The target was an LRAT domain-containing protein from Bdelloidea.

Target sequence: MSFHRTLHDIFLECIGYLAATLALFGIRASNNEFNGRAIHRHRYTDLLQDDMIITQFYKYETLIKHNFVVFQTGSGHIFKVHLIANVEPKHYSPMYVKIVPTYWRPGRRRIRSSNKTGRDLKRFVNAEIRRFGNYEVGFNDCRHFANAVAAFLAS

Starting minibinder sequence: MTKKEALKLLIALDALSYAADEKPGNEELKARKDFVLSVLEEYFGFDEDKYDTYQEAYEDFKKMED

Here is the predicted structure of the unmutated complex.
């Protein structure tokens, strides 16, 4: 076998990884094939305690237009909250709202202040899931969900 | 490799970074992310620590002469 790989071969390998990631993980929340799916709460991380104070947050948009909010508590814990597809292969799977730990640190110019508690956020998110109804690109998608959370945290 | 290819690799890096964060125990996702990162570093001089977001990196790379 040849040890030599062209730059073209390396590029195709990397693009292959992108395609596999998009197919497997559903990281594009703006996708017509998800229209009509129910939006459910995924169990929120136990690390976000109700009495924690959220002090800073930042809305992030990936290069493939997935939107989420990253937030930090006064104790330094970092979480994200977002509306995302279930990555299971079956079409009957719901969309989920998740609150989970993350390592992602947002840009300093985009960081905004908050004074909401973990309880305040969880209550808002639960209510927003009910208000959203079913997923629909352009009306009730990941961007609209992230915008609503960011507006709440800023209020 | 061209500027267009570098921009596509940044998209791949951002997507893999997100996916690795969603499944933090997945060694294959980490390895794929690290591979794409190494290609950007080696062939385009990408320095991840220079940027707060991949959007900033993307906009910076768009300004490069092809």
């Amino acid at each position: 076998m040849s040890f030599h790989r062209t730059l073209h071969d390396i590029f195709l390998e990397c693009i292959g990884y992108l395609a596999a990631t998009l197919a497997l993980f559903g990281i594009r929340a703006s996708n017509n094939e998800f229209n009509g799916r129910a939006i459910h709460r995924h169990r929120y991380t136990d690390l976000l305690q109700d009495d924690m104070i959220i002090t800073q947050f930042y809305k992030y948009e990936t290069l493939i237009k997935h939107n989420f909010v990253v937030f930090q508590t006064g104790s330094g814990h970092i979480f994200k909250v977002h509306l995302i597809a279930n990555v299971e292969p079956k079409h009957y799977s719901p969309m989920y709202v998740k609150i989970v730990p993350t390592y992602w640190r947002p840009g300093r110019r985009r960081i905004r202040s908050s004074n909401k508690t973990g309880r305040d956020l969880k209550r808002f998110v639960n209510a927003e899931i009910r208000r959203f109804g079913n997923y629909e690109v352009g009306f009730n998608d990941c961007r609209h969900f992230a915008n609503a959370v960011a507006a709440f945290l800023a209020s | 490799m061209t500027k267009k290819e570098a921009l596509k690799l940044l998209i791949a890096l951002d997507a893999l970074s997100y996916a690795a964060d969603e499944k933090p125990g997945n060694e294959e996702l980490k390895a794929r992310k690290d591979f794409v990162l190494s290609v950007l570093e080696e062939y385009f001089g990408f320095d991840e620590d220079k940027y707060d977001t991949y959007q900033e990196a993307y906009e910076d790379f768009k300004k490069m002469e092809d």

All structures and effects on binding came from computed models of the complex, not from measurements.

## Candidate 1

The binder mutations L10->I + F61->Y were predicted to be helpful. Like the leucine before it, I10 only grazed target L63, and position 61 had no lasting target contact with either ring. New contacts appeared elsewhere, joining binder K8, L16 and D52 to target I15, Y17 and R109, respectively, so the benefit may have been indirect. This candidate became the template, the best design so far and the basis for further mutations.

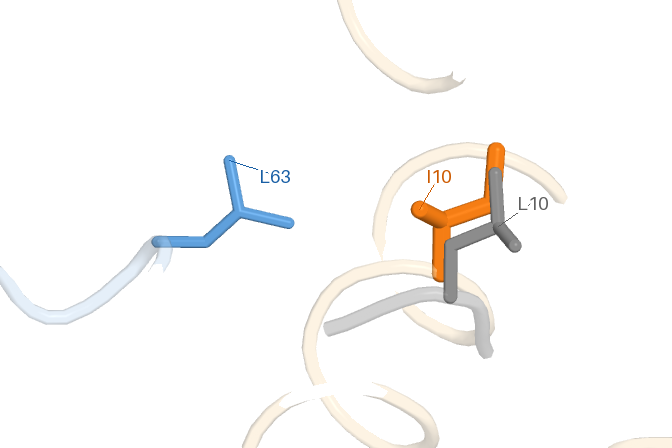
L10->I beside target L63, with the old side chain gray, the new one orange and the target blue. Here and below, any dashes link polar atoms that lie close in one sampled model; the discussion ignores those that don't recur across predictions.

## Candidate 2

E5->L + K50->S was predicted to be very damaging. Leucine lay against target F11 just as glutamate had, while serine gave up a faint loop contact with target R109. Binder S17, Y18 and D21 all lost contact with target W104, a possible cause that the local changes did not readily explain. The template was unchanged.

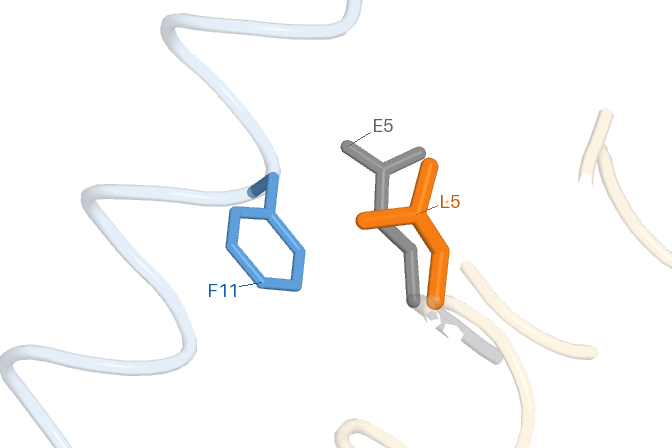
E5->L next to target F11.

## Candidate 3

The models rated L29->N + Y43->M, both in the second helix, as harmful. Methionine preserved the tyrosine's contact with target L7, and asparagine brushed target F25 where leucine had no steady partner. Binder E22 gained a salt bridge to target K98, while binder D52 left target R109. These mixed changes offered no clear explanation, and neither mutation was kept.

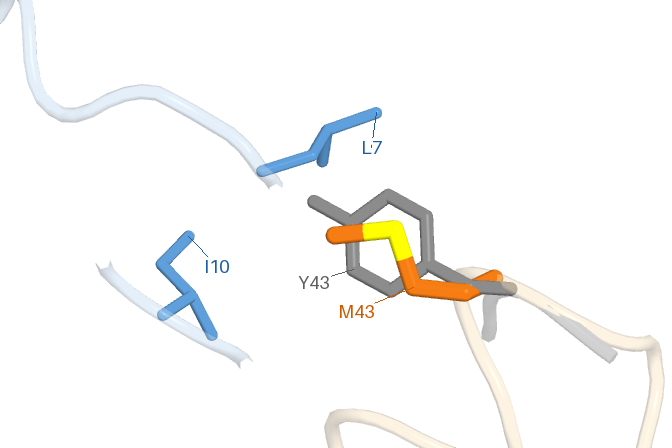
Y43->M with target L7 and I10.

## Candidate 4

F44->A + E65->A was predicted to be advantageous. Neither position steadily touched the target before or after. Binder Q55, however, gained hydrogen bonds to target Y60 and the backbone of target E61, while binder M1 lost target F11. Trimming side chains outside the interface may have altered how the binder settled. Both alanines entered the template.

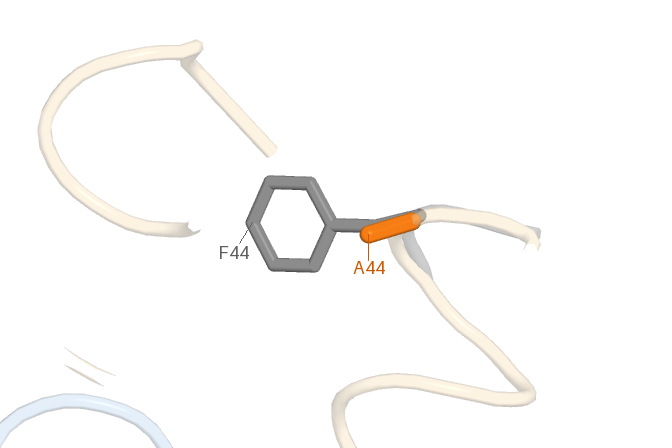
F44->A, with no target residue near enough to draw.

## Candidate 5

For S17->A + K23->Y, the predicted effect was helpful. The loop lysine had touched target L24, and tyrosine reached both L24 and F25, plausibly because an aromatic ring suits this hydrophobic patch. Alanine loosened the contact with target W104, and binder E22 gained a salt bridge to target K98. Both mutations were carried forward, their separate contributions unknown.

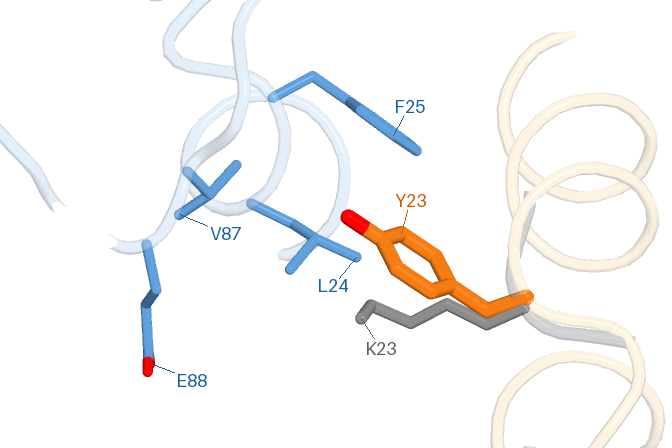
K23->Y among target L24, F25, V87 and E88.

## Candidate 6

E22->A + L29->K was predicted to be severely harmful. In the first helix, E22 had formed salt bridges with target K80 and K98, hydrogen-bonded to H82 and rested against F25 and I84. Alanine, short and uncharged, merely skimmed target K80 and I84. Losing those polar bonds probably mattered, although K29 also weakened the contact with target L24. The pair was discarded.

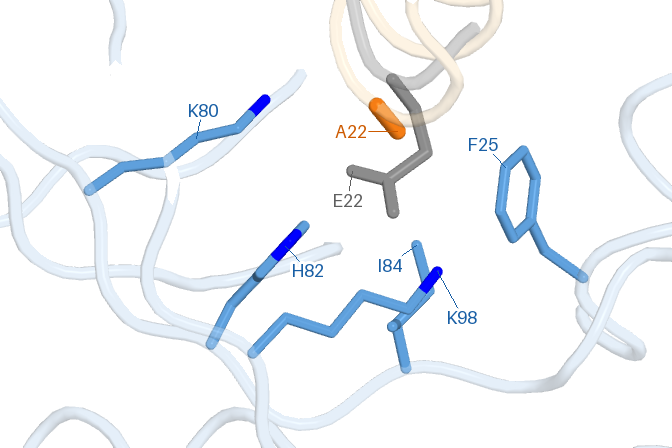
E22->A facing target F25, K80, H82, I84 and K98.

## Candidate 7

The prediction for K8->M + E56->D was advantageous. Methionine kept the lysine's contacts with target F11 and I15 without bringing a charge to those nonpolar side chains. In the third helix, the shorter acid moved its salt bridge from target R109 to R110. Binder D52 also paired with R110 and gained a backbone hydrogen bond to target G107. Either mutation could have supplied the benefit, and both joined the template.

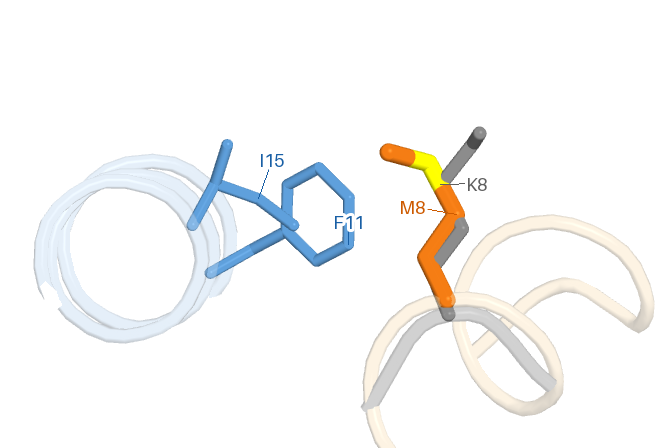
K8->M against target F11 and I15.

## Candidate 8

D14->F + R32->M was predicted to be highly damaging. Binder D14 had hydrogen-bonded to target Y60 and the backbone of L63, while binder R32 had leaned on target Y17. The mutant could not be placed reliably, so its contacts were unknown. A bulky ring unable to make the aspartate's hydrogen bonds was a plausible cause. The template stood.

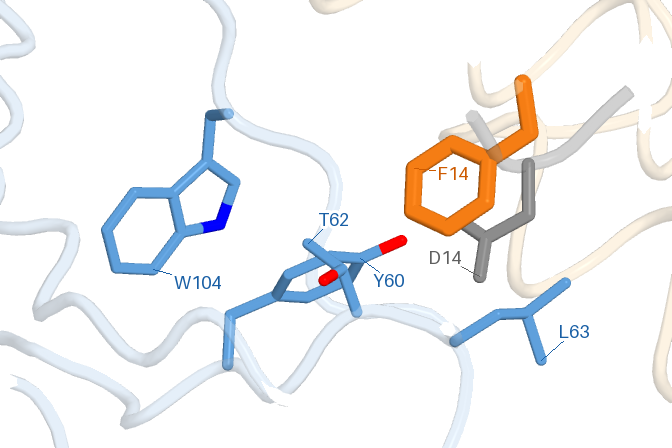
D14->F with target Y60, T62, L63 and W104.

## Candidate 9

L9->M + F35->L came out as very harmful in the models. M9 retained the contacts with target F11 and C14. The ring of binder F35, though, had spanned target I10, E13, C14 and Y17, and leucine reached only C14. This helical face seemed to need breadth as well as hydrophobicity. Neither change was retained.

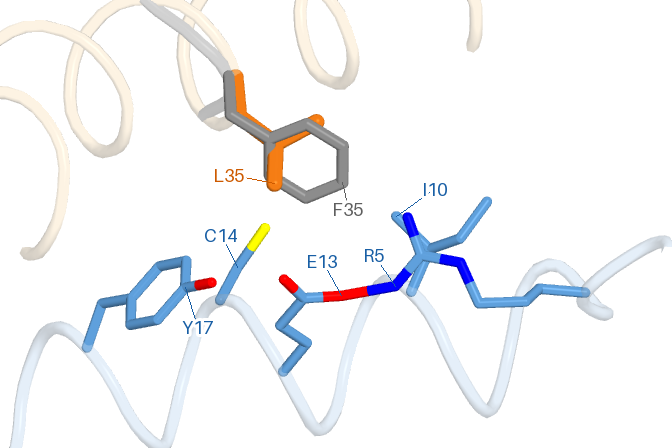
F35->L near target R5, I10, E13, C14 and Y17.

## Candidate 10

The loop mutations Y23->Q + T53->Y were predicted to be damaging. Y53 kept the threonine's contact with target Y60 and added target Y58, G107 and R110. Meanwhile Q23 lost target F25 and scarcely reached L24, and binder A17 and Y18 parted from target W104. The losses apparently outweighed the new contacts, and the pair was dropped.

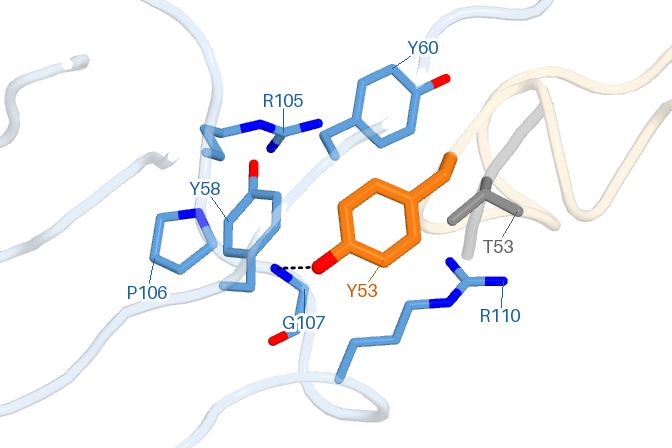
T53->Y near target Y58, Y60, G107 and R110.

## Candidate 11

A strongly harmful effect was predicted for E5->I + D52->P. Isoleucine still touched target F11. Binder D52 had hydrogen-bonded to the backbone of target G107, R108 and R109 and formed a salt bridge with R110, whereas proline only rested against G107. With neither a charge nor a backbone NH, proline probably could not hold this basic loop. The template stayed as it was.

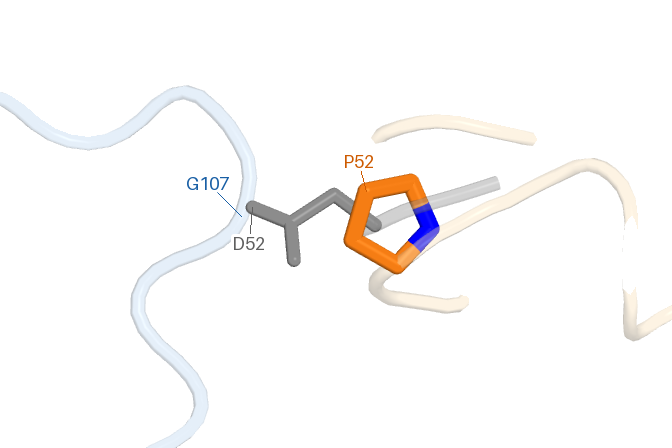
D52->P beside target G107, with the old binder laid onto the new pose.

## Candidate 12

A12->F + Y43->L was predicted to be severely damaging. Alanine had touched target L18, and phenylalanine added C14 and I15, while position 43 stayed on target L7. Yet binder I11 lost target L18, and binder Y18 and A19 lost target F25. The large ring may have wedged the first helix away from the surface. Both mutations were set aside.

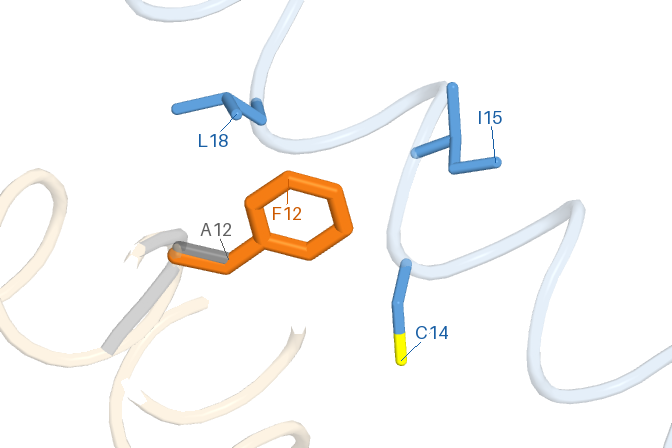
A12->F against target C14, I15 and L18.

## Candidate 13

The computed effect of V39->I + D52->G was harmful. Isoleucine met target I10 and C14 as valine had. Glycine made only glancing contact with target G107 and R108, forfeiting the aspartate's hydrogen bonds and salt bridge. This again suggested that the acid anchored the binder's loop, and the template kept V39 and D52.

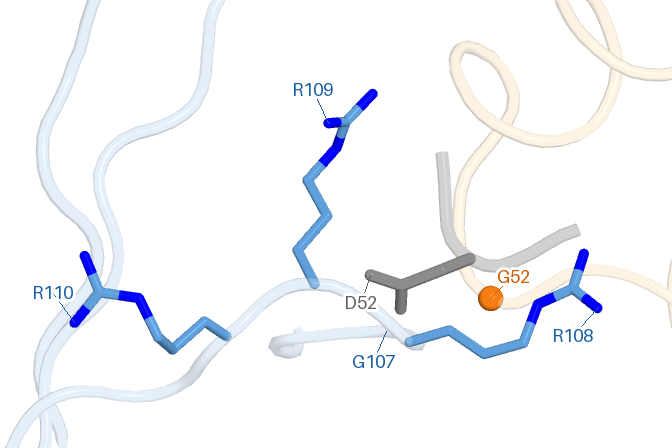
D52->G alongside target G107, R108, R109 and R110.

## Candidate 14

E22->K + D52->S was predicted to be very harmful. K22 still touched target I84, but the salt bridges vanished and its positive charge sat near target K98. Serine only brushed target R105 and G107, leaving the aspartate's bonds unreplaced. Charge repulsion likely compounded the loss of both acids, and the candidate was rejected.

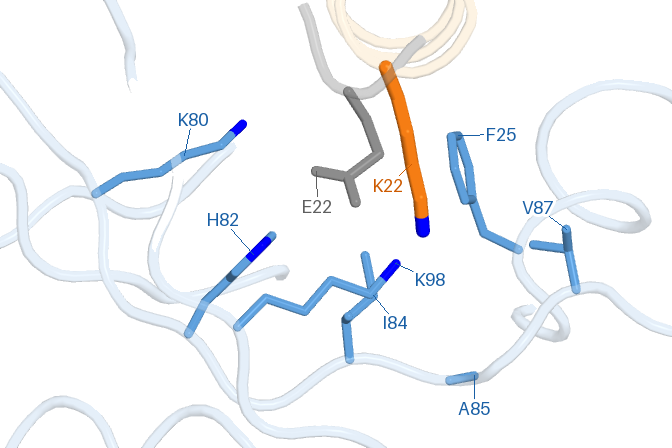
E22->K among target F25, K80, H82, I84 and K98.

## Candidate 15

Modelling found D21->Y + E22->Y highly damaging. Binder D21 had formed a salt bridge with target K80 and hydrogen bonds with T102 and the Y103 backbone, but Y21 just grazed target P101. Y22 offered a hydrogen bond to target K80 in place of the glutamate's network. Neutral rings seemed poor substitutes for acids facing lysines, and neither was adopted.

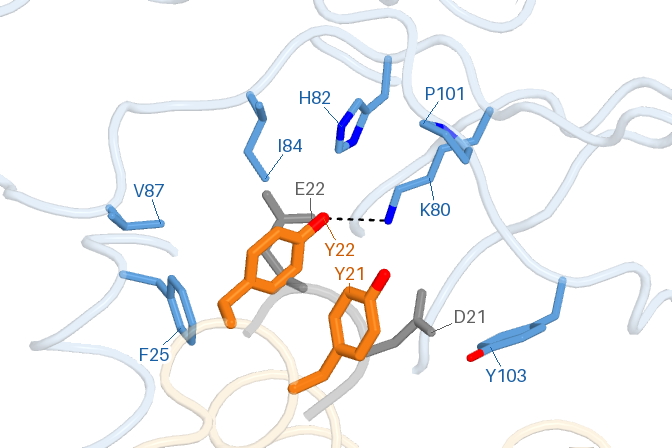
D21->Y + E22->Y near target K80, H82, I84, P101 and Y103.

## Candidate 16

F35->K + Q55->F was predicted to be harmful. Position 55 touched target L63 with either side chain. K35 kept only target Y17 from the ring's former partners and brought a like charge near target R5. Lost packing and repulsion were the likely costs, so the template was retained.

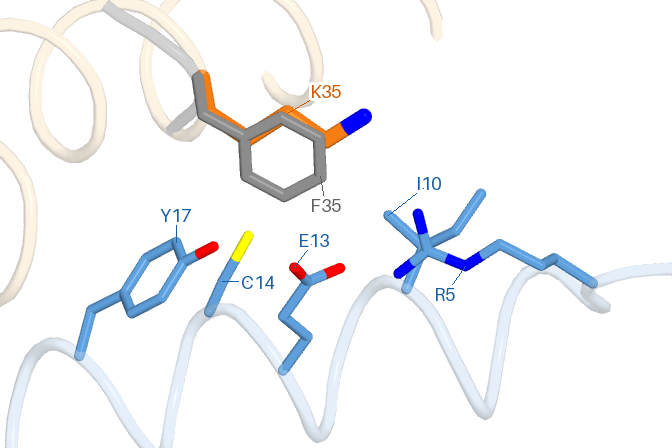
F35->K with target R5, I10, E13, C14 and Y17.

## What the predictions favored

Candidate 7 was the best overall, with a confidently modelled interface and far better predicted binding than the start. It carried K8->M + L10->I + S17->A + K23->Y + F44->A + E56->D + F61->Y + E65->A.

Final sequence: MTKKEALMLIIALDALAYAADEYPGNEELKARKDFVLSVLEEYAGFDEDKYDTYQDAYEDYKKMAD

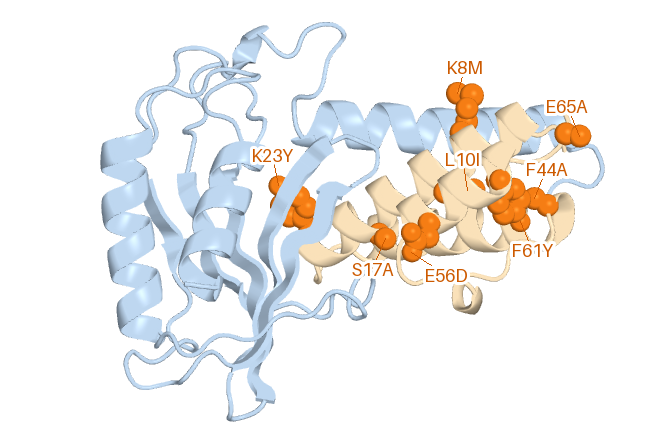
The final complex, with the target pale blue, the binder pale orange and side chains that differ from the start as orange spheres.

Because mutations came in pairs, the preferences of single positions remained inferences. Against the target's helical surface, the predictions favored hydrophobic side chains of fitting size: binder M8 and L9 on target F11, a small A12 against target L18, a broad F35 across target I10 to Y17, and an aromatic Y23 over target L24 and F25. Binder Y18, never mutated, combined ring packing with hydrogen bonds to target H66 and H82.

Toward the target's strands and loops, they favored acids. Binder D14 hydrogen-bonded to target Y60 and the L63 backbone, binder D21 and E22 engaged the target K80 and K98 patch, and binder D52 and D56 held the target's arginine-rich loop.

The changes to avoid, by these predictions, were removing the acids at binder positions 14, 21, 22 and 52, giving up the rings at 23 and 35, adding bulk at 12, and placing lysine near target R5 or K98.